User: The target is an ABM domain-containing protein from Catenulispora, with this sequence: MSILSHARFTASEGQTESFERIIAELAARAIAEPGTLMYRFFRGTPGTYAVIEQYADAEAAQAHQAANADLLAQIDGCTKEVSITLHGPVGPEIREWAQQAPNVTLFEEPI

The starting design is a 78-residue minibinder: GEEEEEEEEAARKLALRDAFVDRVMRRDDEAGEEEDISASTLFREAREDGLSAVAELGVVIALLEEQRRRRRARRAAR

Predicted structure:
């Protein structure tokens, strides 16, 4: 069962050029990952962004996170606010993270 | 000004991440084969060190993979 993620970012003041440069590199890496089925950023109102992600399974989602920990930390450094909604059977590690993170909402069970 | 303040905050966040990684790796080096650190423990410690959720997930997953890799290498060396 695939994993679907929707994240919304507000970039830090004065950091939108850095944010967009980093997400361009992240998106380029992500589309080359075997288990990453979709990875698309969208621009909203000024300074806001959304990403839509799809992974083949929990292992693929974890592989994406581990492979891009460097860029994700850089994005965090340019981000003032973030919210994340996850869908699907994410596995025990991502579930544990989501349960502890106040800005993450998790829906594991399909109907 | 404000832009400079934001750059300093970004650098602080990255420094927190690097310090967390260093601390975890030193503990793993000192513990040897007997102690695997659980995902639950790593996520709790990352939050206590002040990492945000976005920075925390990738870092912790990478650390768990590194812990697994080191254990395989130690077994192979015996």
């Amino acid at each position: 069962m695939s994993i679907l993620s929707h994240a919304r970012f507000t970039a830090s003041e004065g950091q939108t050029e850095s944010f967009e440069r980093i997400i361009a590199e992240l998106a380029a890496r992500a589309i080359a990952e075997p288990g990453t089925l979709m990875y698309r950023f969208f621009r909203g109102t000024p300074g806001t962004y959304a990403v839509i992600e799809q992974y083949a399974d929990a292992e693929a989602a974890q592989a994406h996170q581990a492979a891009n920990a460097d860029l994700l930390a850089q994005i965090d450094g340019c981000t003032k606010e973030v919210s994340i909604t996850l869908h699907g059977p994410v596995g025990p590690e991502i579930r544990e993270w989501a349960q502890q993170a106040p800005n993450v909402t998790l829906f594991e069970e399909p109907i | 000004g404000e832009e400079e303040e934001e750059e300093e905050e970004a650098a602080r966040k990255l420094a927190l991440r690097d310090a967390f990684v260093d601390r975890v790796m030193r503990r793993d080096d000192e513990a040897g084969e007997e102690e695997d650190i659980s995902a639950s423990t790593l996520f709790r410690e990352a939050r206590e060190d002040g990492l945000s959720a976005v920075a925390e997930l990738g870092v912790v997953i990478a650390l768990l993979e590194e812990q697994r890799r080191r254990r395989r290498a130690r077994r192979a060396a015996r």

Where does it sit?

Reply: Its three helices cover a mostly helical site. Helix 1 lies against the target's Ala73 and Gly77 and the loop around Glu13, helix 2 meets Glu96 and Trp97, and helix 3 contacts Gln65, Asp76 and Trp97. All structures and effects described here come from prediction, not measurement.

User: If G58A goes into the binder, is the complex more or less stable?

Reply: More stable, by prediction. In helix 3, Gly58 offers only a backbone hydrogen bond to the target's Gln65. Alanine keeps it and adds a methyl group against the target's Ala69 and Leu72, probably filling a small hydrophobic gap. This mutant becomes the incumbent, the design that further mutations build on.

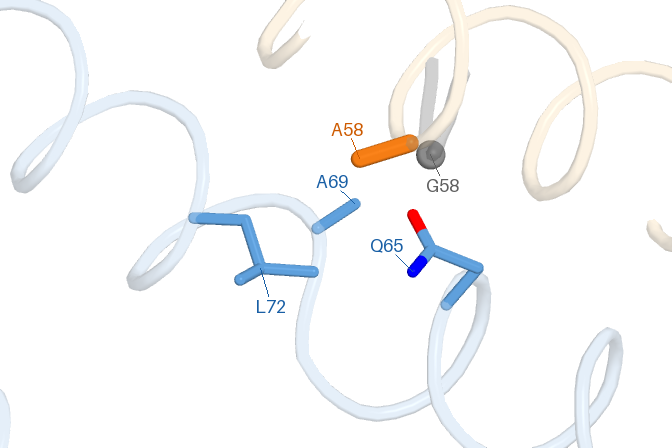
G58A with target Gln65, Ala69 and Leu72, showing the old side chain in gray, the new in orange and target residues in blue. These views use one predicted model apiece and draw its polar contacts as dashes; the description keeps to bonds found in a majority of the models.

User: Is F43L/A62D a favourable change for binding?

Reply: No, it is predicted to be unfavourable. In helix 2, Phe43 rests on the target's Glu93 and Trp97, whereas leucine meets Glu96 and Trp97. In helix 3, position 62 shifts from target Ala66 to Ala69. Losing an aromatic ring or placing a carboxylate against a nonpolar residue could each be costly.

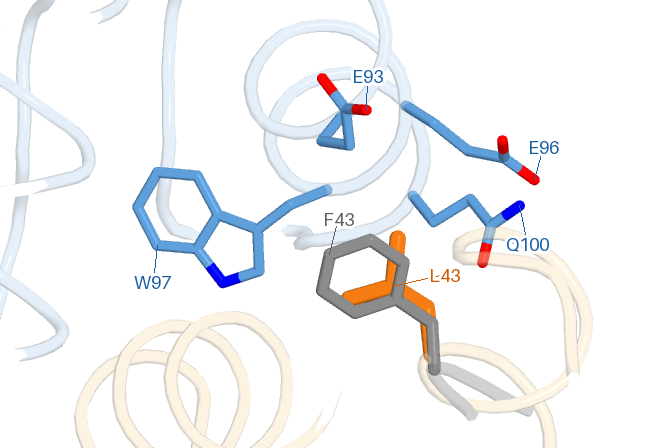
F43L with target Glu93, Glu96, Trp97 and Gln100.

User: In what direction, if any, does R17N/L64Y/E65Y move binding?

Reply: Downward, in the prediction. Asn17 in helix 1 nearly loses the arginine's contact with target Ala73. In helix 3, Tyr64 turns a marginal contact with target Glu93 into a hydrogen bond, and Tyr65 reaches beyond target Ala66 to Gln62 and Ala63. The loss at 17 may outweigh these gains, or the tyrosines may fit poorly.

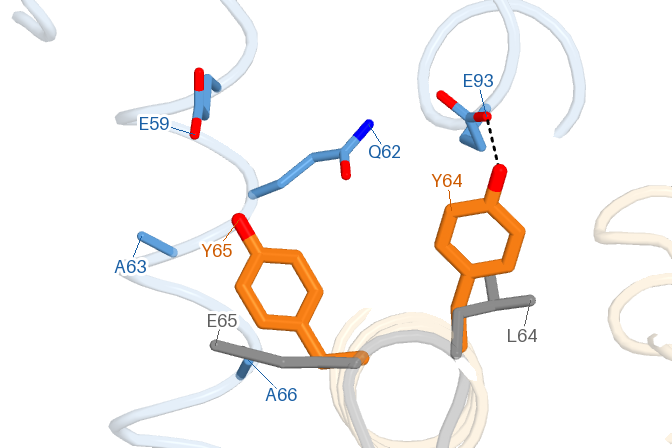
L64Y and E65Y with target Gln62, Ala63, Ala66 and Glu93.

User: Is R17F/I61M neutral as far as binding goes?

Reply: No, it is predicted to be beneficial, and this mutant becomes the incumbent. Phe17 keeps the contact with target Ala73 and adds Ala69. Met61 in helix 3 keeps target Gln62 and Gln65 and adds Ala66. Both plausibly help by covering exposed alanines, though neither can take the credit alone.

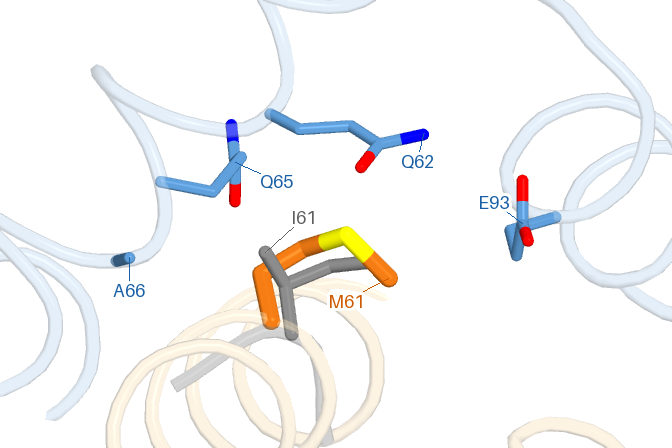
I61M with target Gln62, Gln65, Ala66 and Glu93.

User: Does A55V/E56Q improve complementarity at the interface?

Reply: No, predicted binding is essentially unchanged, so the incumbent stays. In helix 3, Ala55 only grazes target Asp76, while valine presses against it and Ala73. However, Gln56 largely gives up the glutamate's contact with target Trp97, and the binder's Val54 leaves Asp76. Gains and losses may cancel.

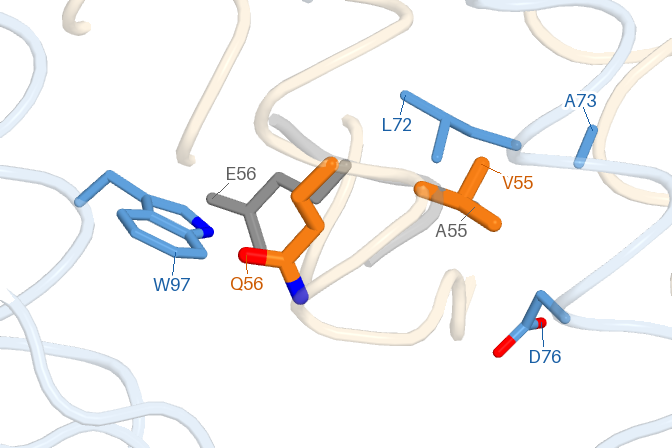
A55V and E56Q with target Ala73, Asp76 and Trp97.

User: With V54I, is the complex more or less stable?

Reply: About equally stable, as modelled. Val54, near the start of helix 3, touches the target's Asp76 and Val82. Isoleucine's extra carbon also reaches Leu72, but that is apparently too little to matter.

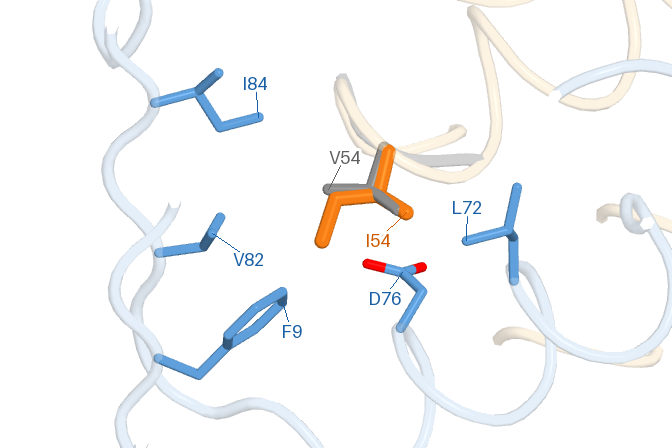
V54I with target Leu72, Asp76 and Val82.

User: Could you say whether E56A/E65K is favourable?

Reply: It is computed to be unfavourable. Ala56 no longer reaches target Trp97, and the binder's Phe43 loses target Glu93. Lys65 settles against target Ala66, which the glutamate only brushes. Uncovering the tryptophan is a possible cause, but weakening that contact is tolerated in A55V/E56Q, so the lysine may share the blame.

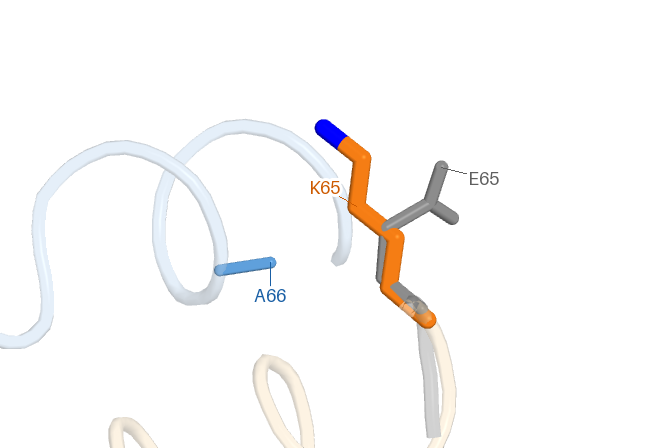
E65K with target Ala66.

User: Which way, if any, does A53S/A58Q/A62I move binding?

Reply: Sharply downward, by prediction. In the incumbent, Ala53 lies against target Trp97 and hydrogen-bonds to it through the backbone, Ala58 fits against target Ala69 and Leu72, and Ala62 skims target Ala66 and Ala69. The mutant cannot be placed reliably, so its contacts are unknown. Glutamine may overfill the space at 58, although that mutation is not tested alone.

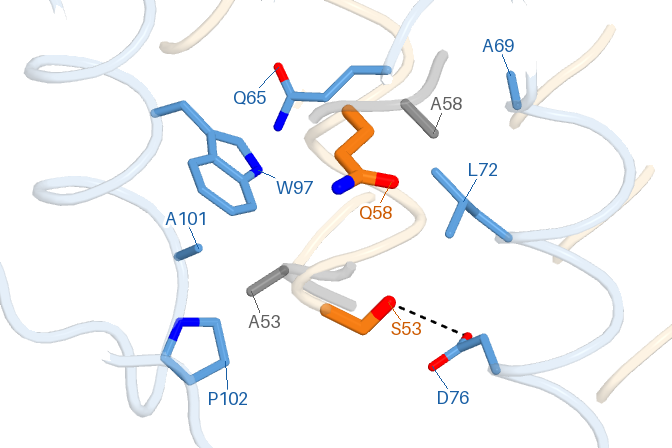
A53S and A58Q with target Gln65, Ala69, Leu72 and Trp97.

User: Is E6D/M61F/R68F a neutral change?

Reply: Yes, neutral in the prediction. In helix 1, Asp6 keeps target Ser12 and trades Gln15 for a hydrogen bond to the Glu13 backbone. Phe61 adds target Glu93 and Ile94 to the methionine's contacts, while Phe68 loses the arginine's faint touch on target Gln62. The binder's Lys13 gains a salt bridge to target Asp76, and its Leu14 loses target Gln74. The new contacts bring no net advantage.

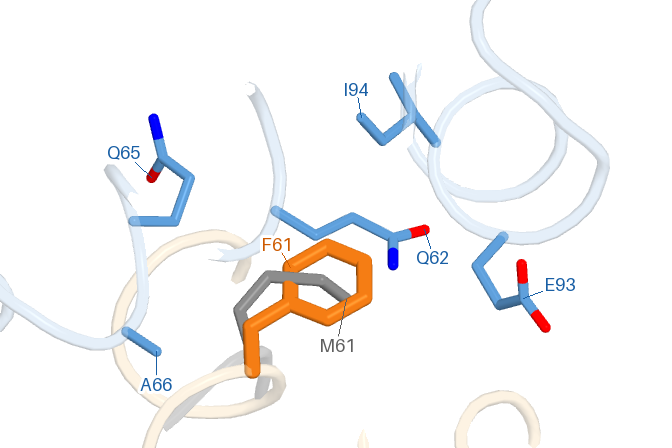
M61F with target Gln62, Gln65, Ala66, Glu93 and Ile94.

User: Does K13R improve the fit to the target?

Reply: No, computed binding is about the same. Lys13 in helix 1 hydrogen-bonds to the backbone of target Asp76 and Thr79 and rests on Gly77. Arginine preserves all this and adds packing and a salt bridge with Asp76. Exposed salt bridges often yield little because water competes for the charges, which may apply here.

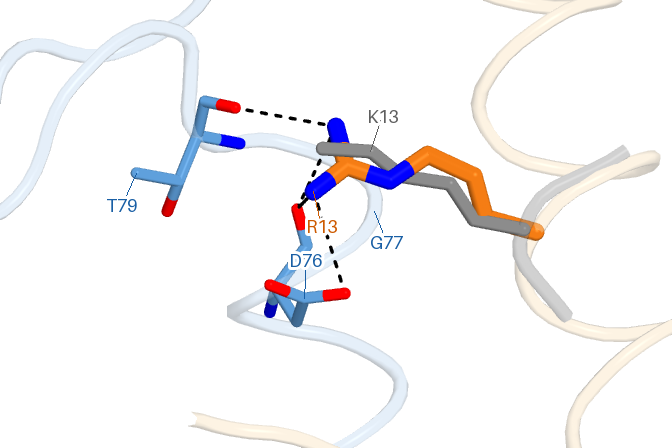
K13R with target Asp76, Gly77 and Thr79.

User: Does S40H leave the complex more or less stable?

Reply: About equally stable, by prediction. Ser40 in helix 2 already hydrogen-bonds to target Glu96. Histidine does likewise and adds packing, while the binder's Glu2 no longer sits near the like charge of target Glu13. Either hydrogen-bond donor seems adequate.

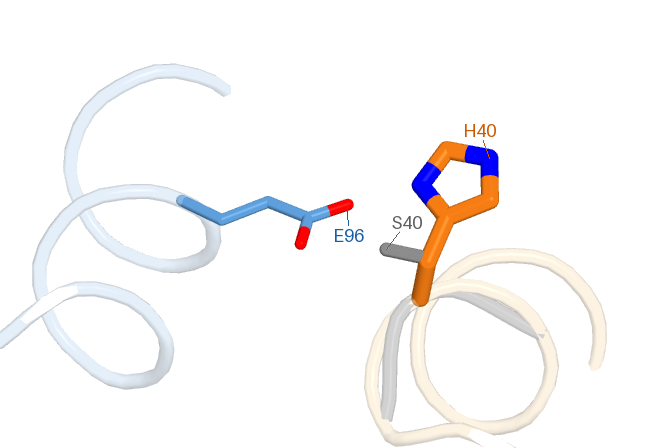
S40H with target Glu96.

User: Is E7R favourable for binding?

Reply: It is predicted to be neither favourable nor harmful. Glutamate and arginine at this helix 1 position both make only glancing contact with target Gln15, so the reversed charge probably has little to act on.

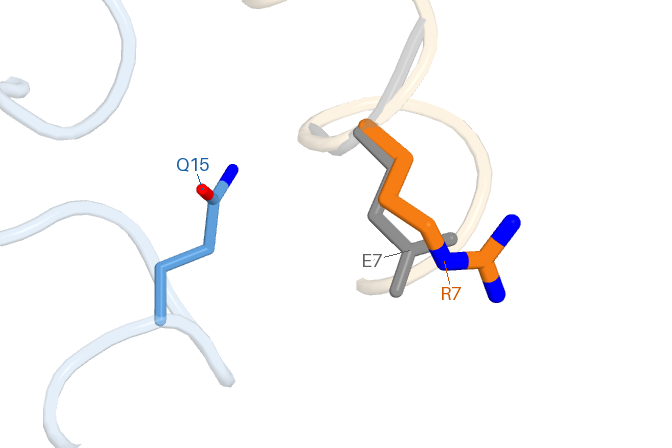
E7R with target Gln15.

User: In what direction, if any, does E7M/K13V shift binding?

Reply: Downward, as modelled. Met7 remains at the fringe of target Gln15. Val13 still touches target Gly77, but its short nonpolar side chain cannot hydrogen-bond to the backbone of Asp76 and Thr79. That loss is the likelier cause, since position 7 tolerates charge reversal and the neutral K13R keeps those bonds.

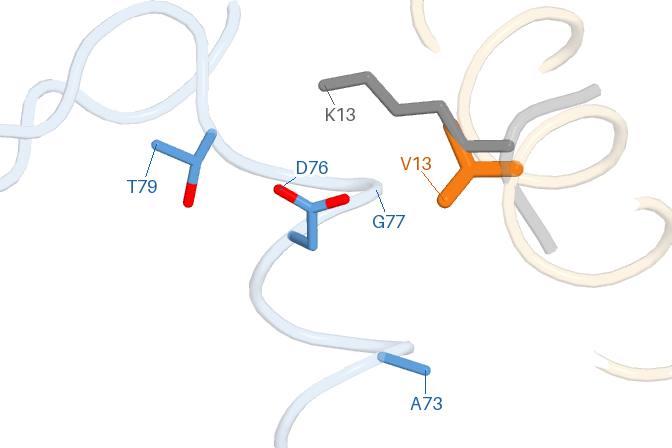
K13V with target Asp76, Gly77 and Thr79.

User: Is E6Q neutral for binding?

Reply: Yes, it is expected to be neutral. Glutamine lies against the target's Ser12 and Gln15 just as glutamate does, suggesting that the negative charge matters little here.

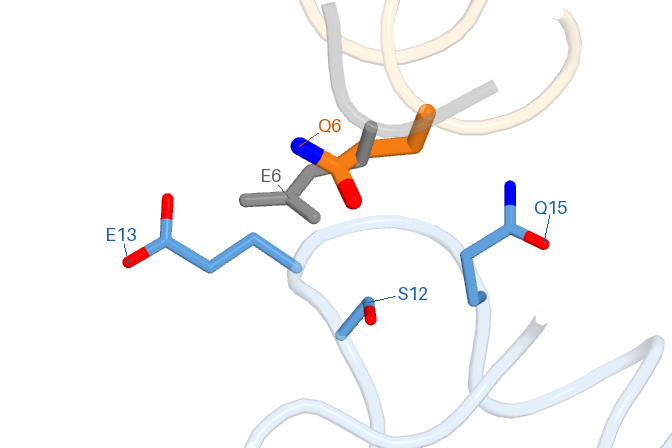
E6Q with target Ser12, Glu13 and Gln15.

User: Does E6G/V54L/E65A improve complementarity?

Reply: Yes, predicted binding improves, and this mutant becomes the incumbent. Gly6 gives up packing against target Ser12 and Gln15, Leu54 keeps target Asp76 but loses Val82, and Ala65, like the glutamate, hardly meets target Ala66. The binder's Lys13 gains packing and a salt bridge with Asp76, but these also appear in neutral mutants. The contacts do not explain the improvement.

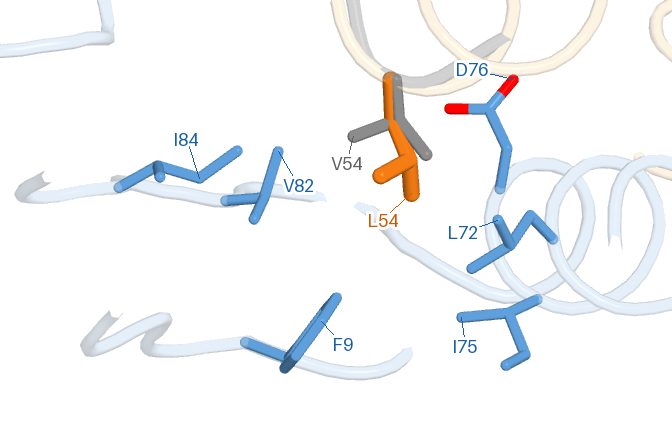
V54L with target Leu72, Ile75, Asp76 and Val82.

User: If A53P/A62L goes in, is the complex more or less stable?

Reply: About equally stable, in the prediction. Pro53 retains the backbone hydrogen bond to target Trp97, while its packing moves to Ala101 and Asn103. Proline is often tolerated at the start of a helix, where this one sits. Leu62 shifts from target Ala66 to Ala69, and the binder's Ala39 picks up target Glu93. These look like even exchanges.

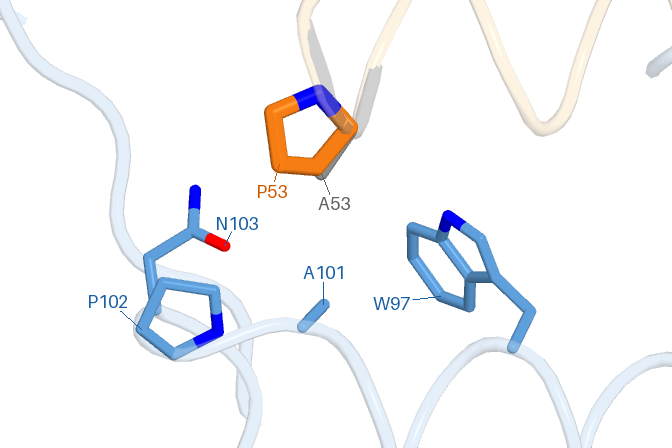
A53P with target Trp97, Ala101, Pro102 and Asn103.

User: Is E30A/A55V a favourable change?

Reply: It is computed to be neutral. Position 30 in helix 1 has no lasting target contact with either side chain. Val55 again adds packing against target Ala73 and Asp76, while the binder's Lys13 loses its salt bridge to Asp76. The effects may offset each other, or both may be small.

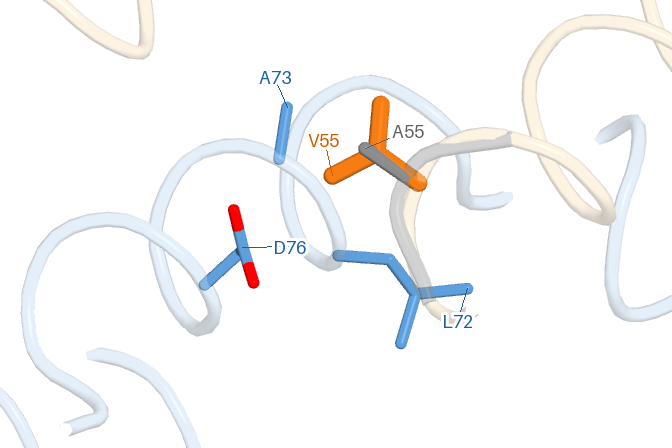
A55V with target Leu72, Ala73 and Asp76.

User: Which design comes out best overall?

Reply: The incumbent carrying E6G/R17F/V54L/G58A/I61M/E65A. It is predicted to bind far better than the starting design, with a confidently modelled interface.

Its sequence is: GEEEEGEEEAARKLALFDAFVDRVMRRDDEAGEEEDISASTLFREAREDGLSALAELAVVMALLAEQRRRRRARRAAR

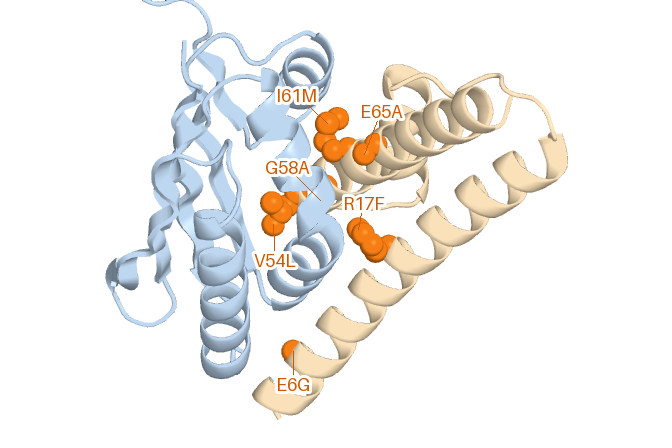
The final complex, with the target in pale blue, the binder in pale orange and side chains that differ from the start as orange spheres.

User: What does this target want from a binder?

Reply: The predictions favour nonpolar cover for the target's Ala66, Ala69, Leu72 and Ala73. The clearest case is a small alanine at binder position 58, with Phe17 and Met61 supported as a pair. They also favour a long, positive hydrogen-bond donor at 13, lysine or arginine, to reach the backbone of target Asp76 and Thr79.

Around target Trp97, the favoured design keeps its aromatic Phe43 along with Ala53, Glu56 and Leu57. Its Ser52 hydrogen-bonds to target Asp76, and serine or histidine at 40 serves target Glu96. The binder's Gly6, Leu54 and Ala65 are supported only as a group, while positions 7 and 30 appear to matter little.

The warnings all come from combined mutations, so they are tentative: avoid bulk at 58, short side chains at 13, 17 or 56, and replacing the ring at 43 alongside an aspartate at 62. Larger side chains that merely add contacts, as with Ile54 or Phe61, do not reliably improve predicted binding.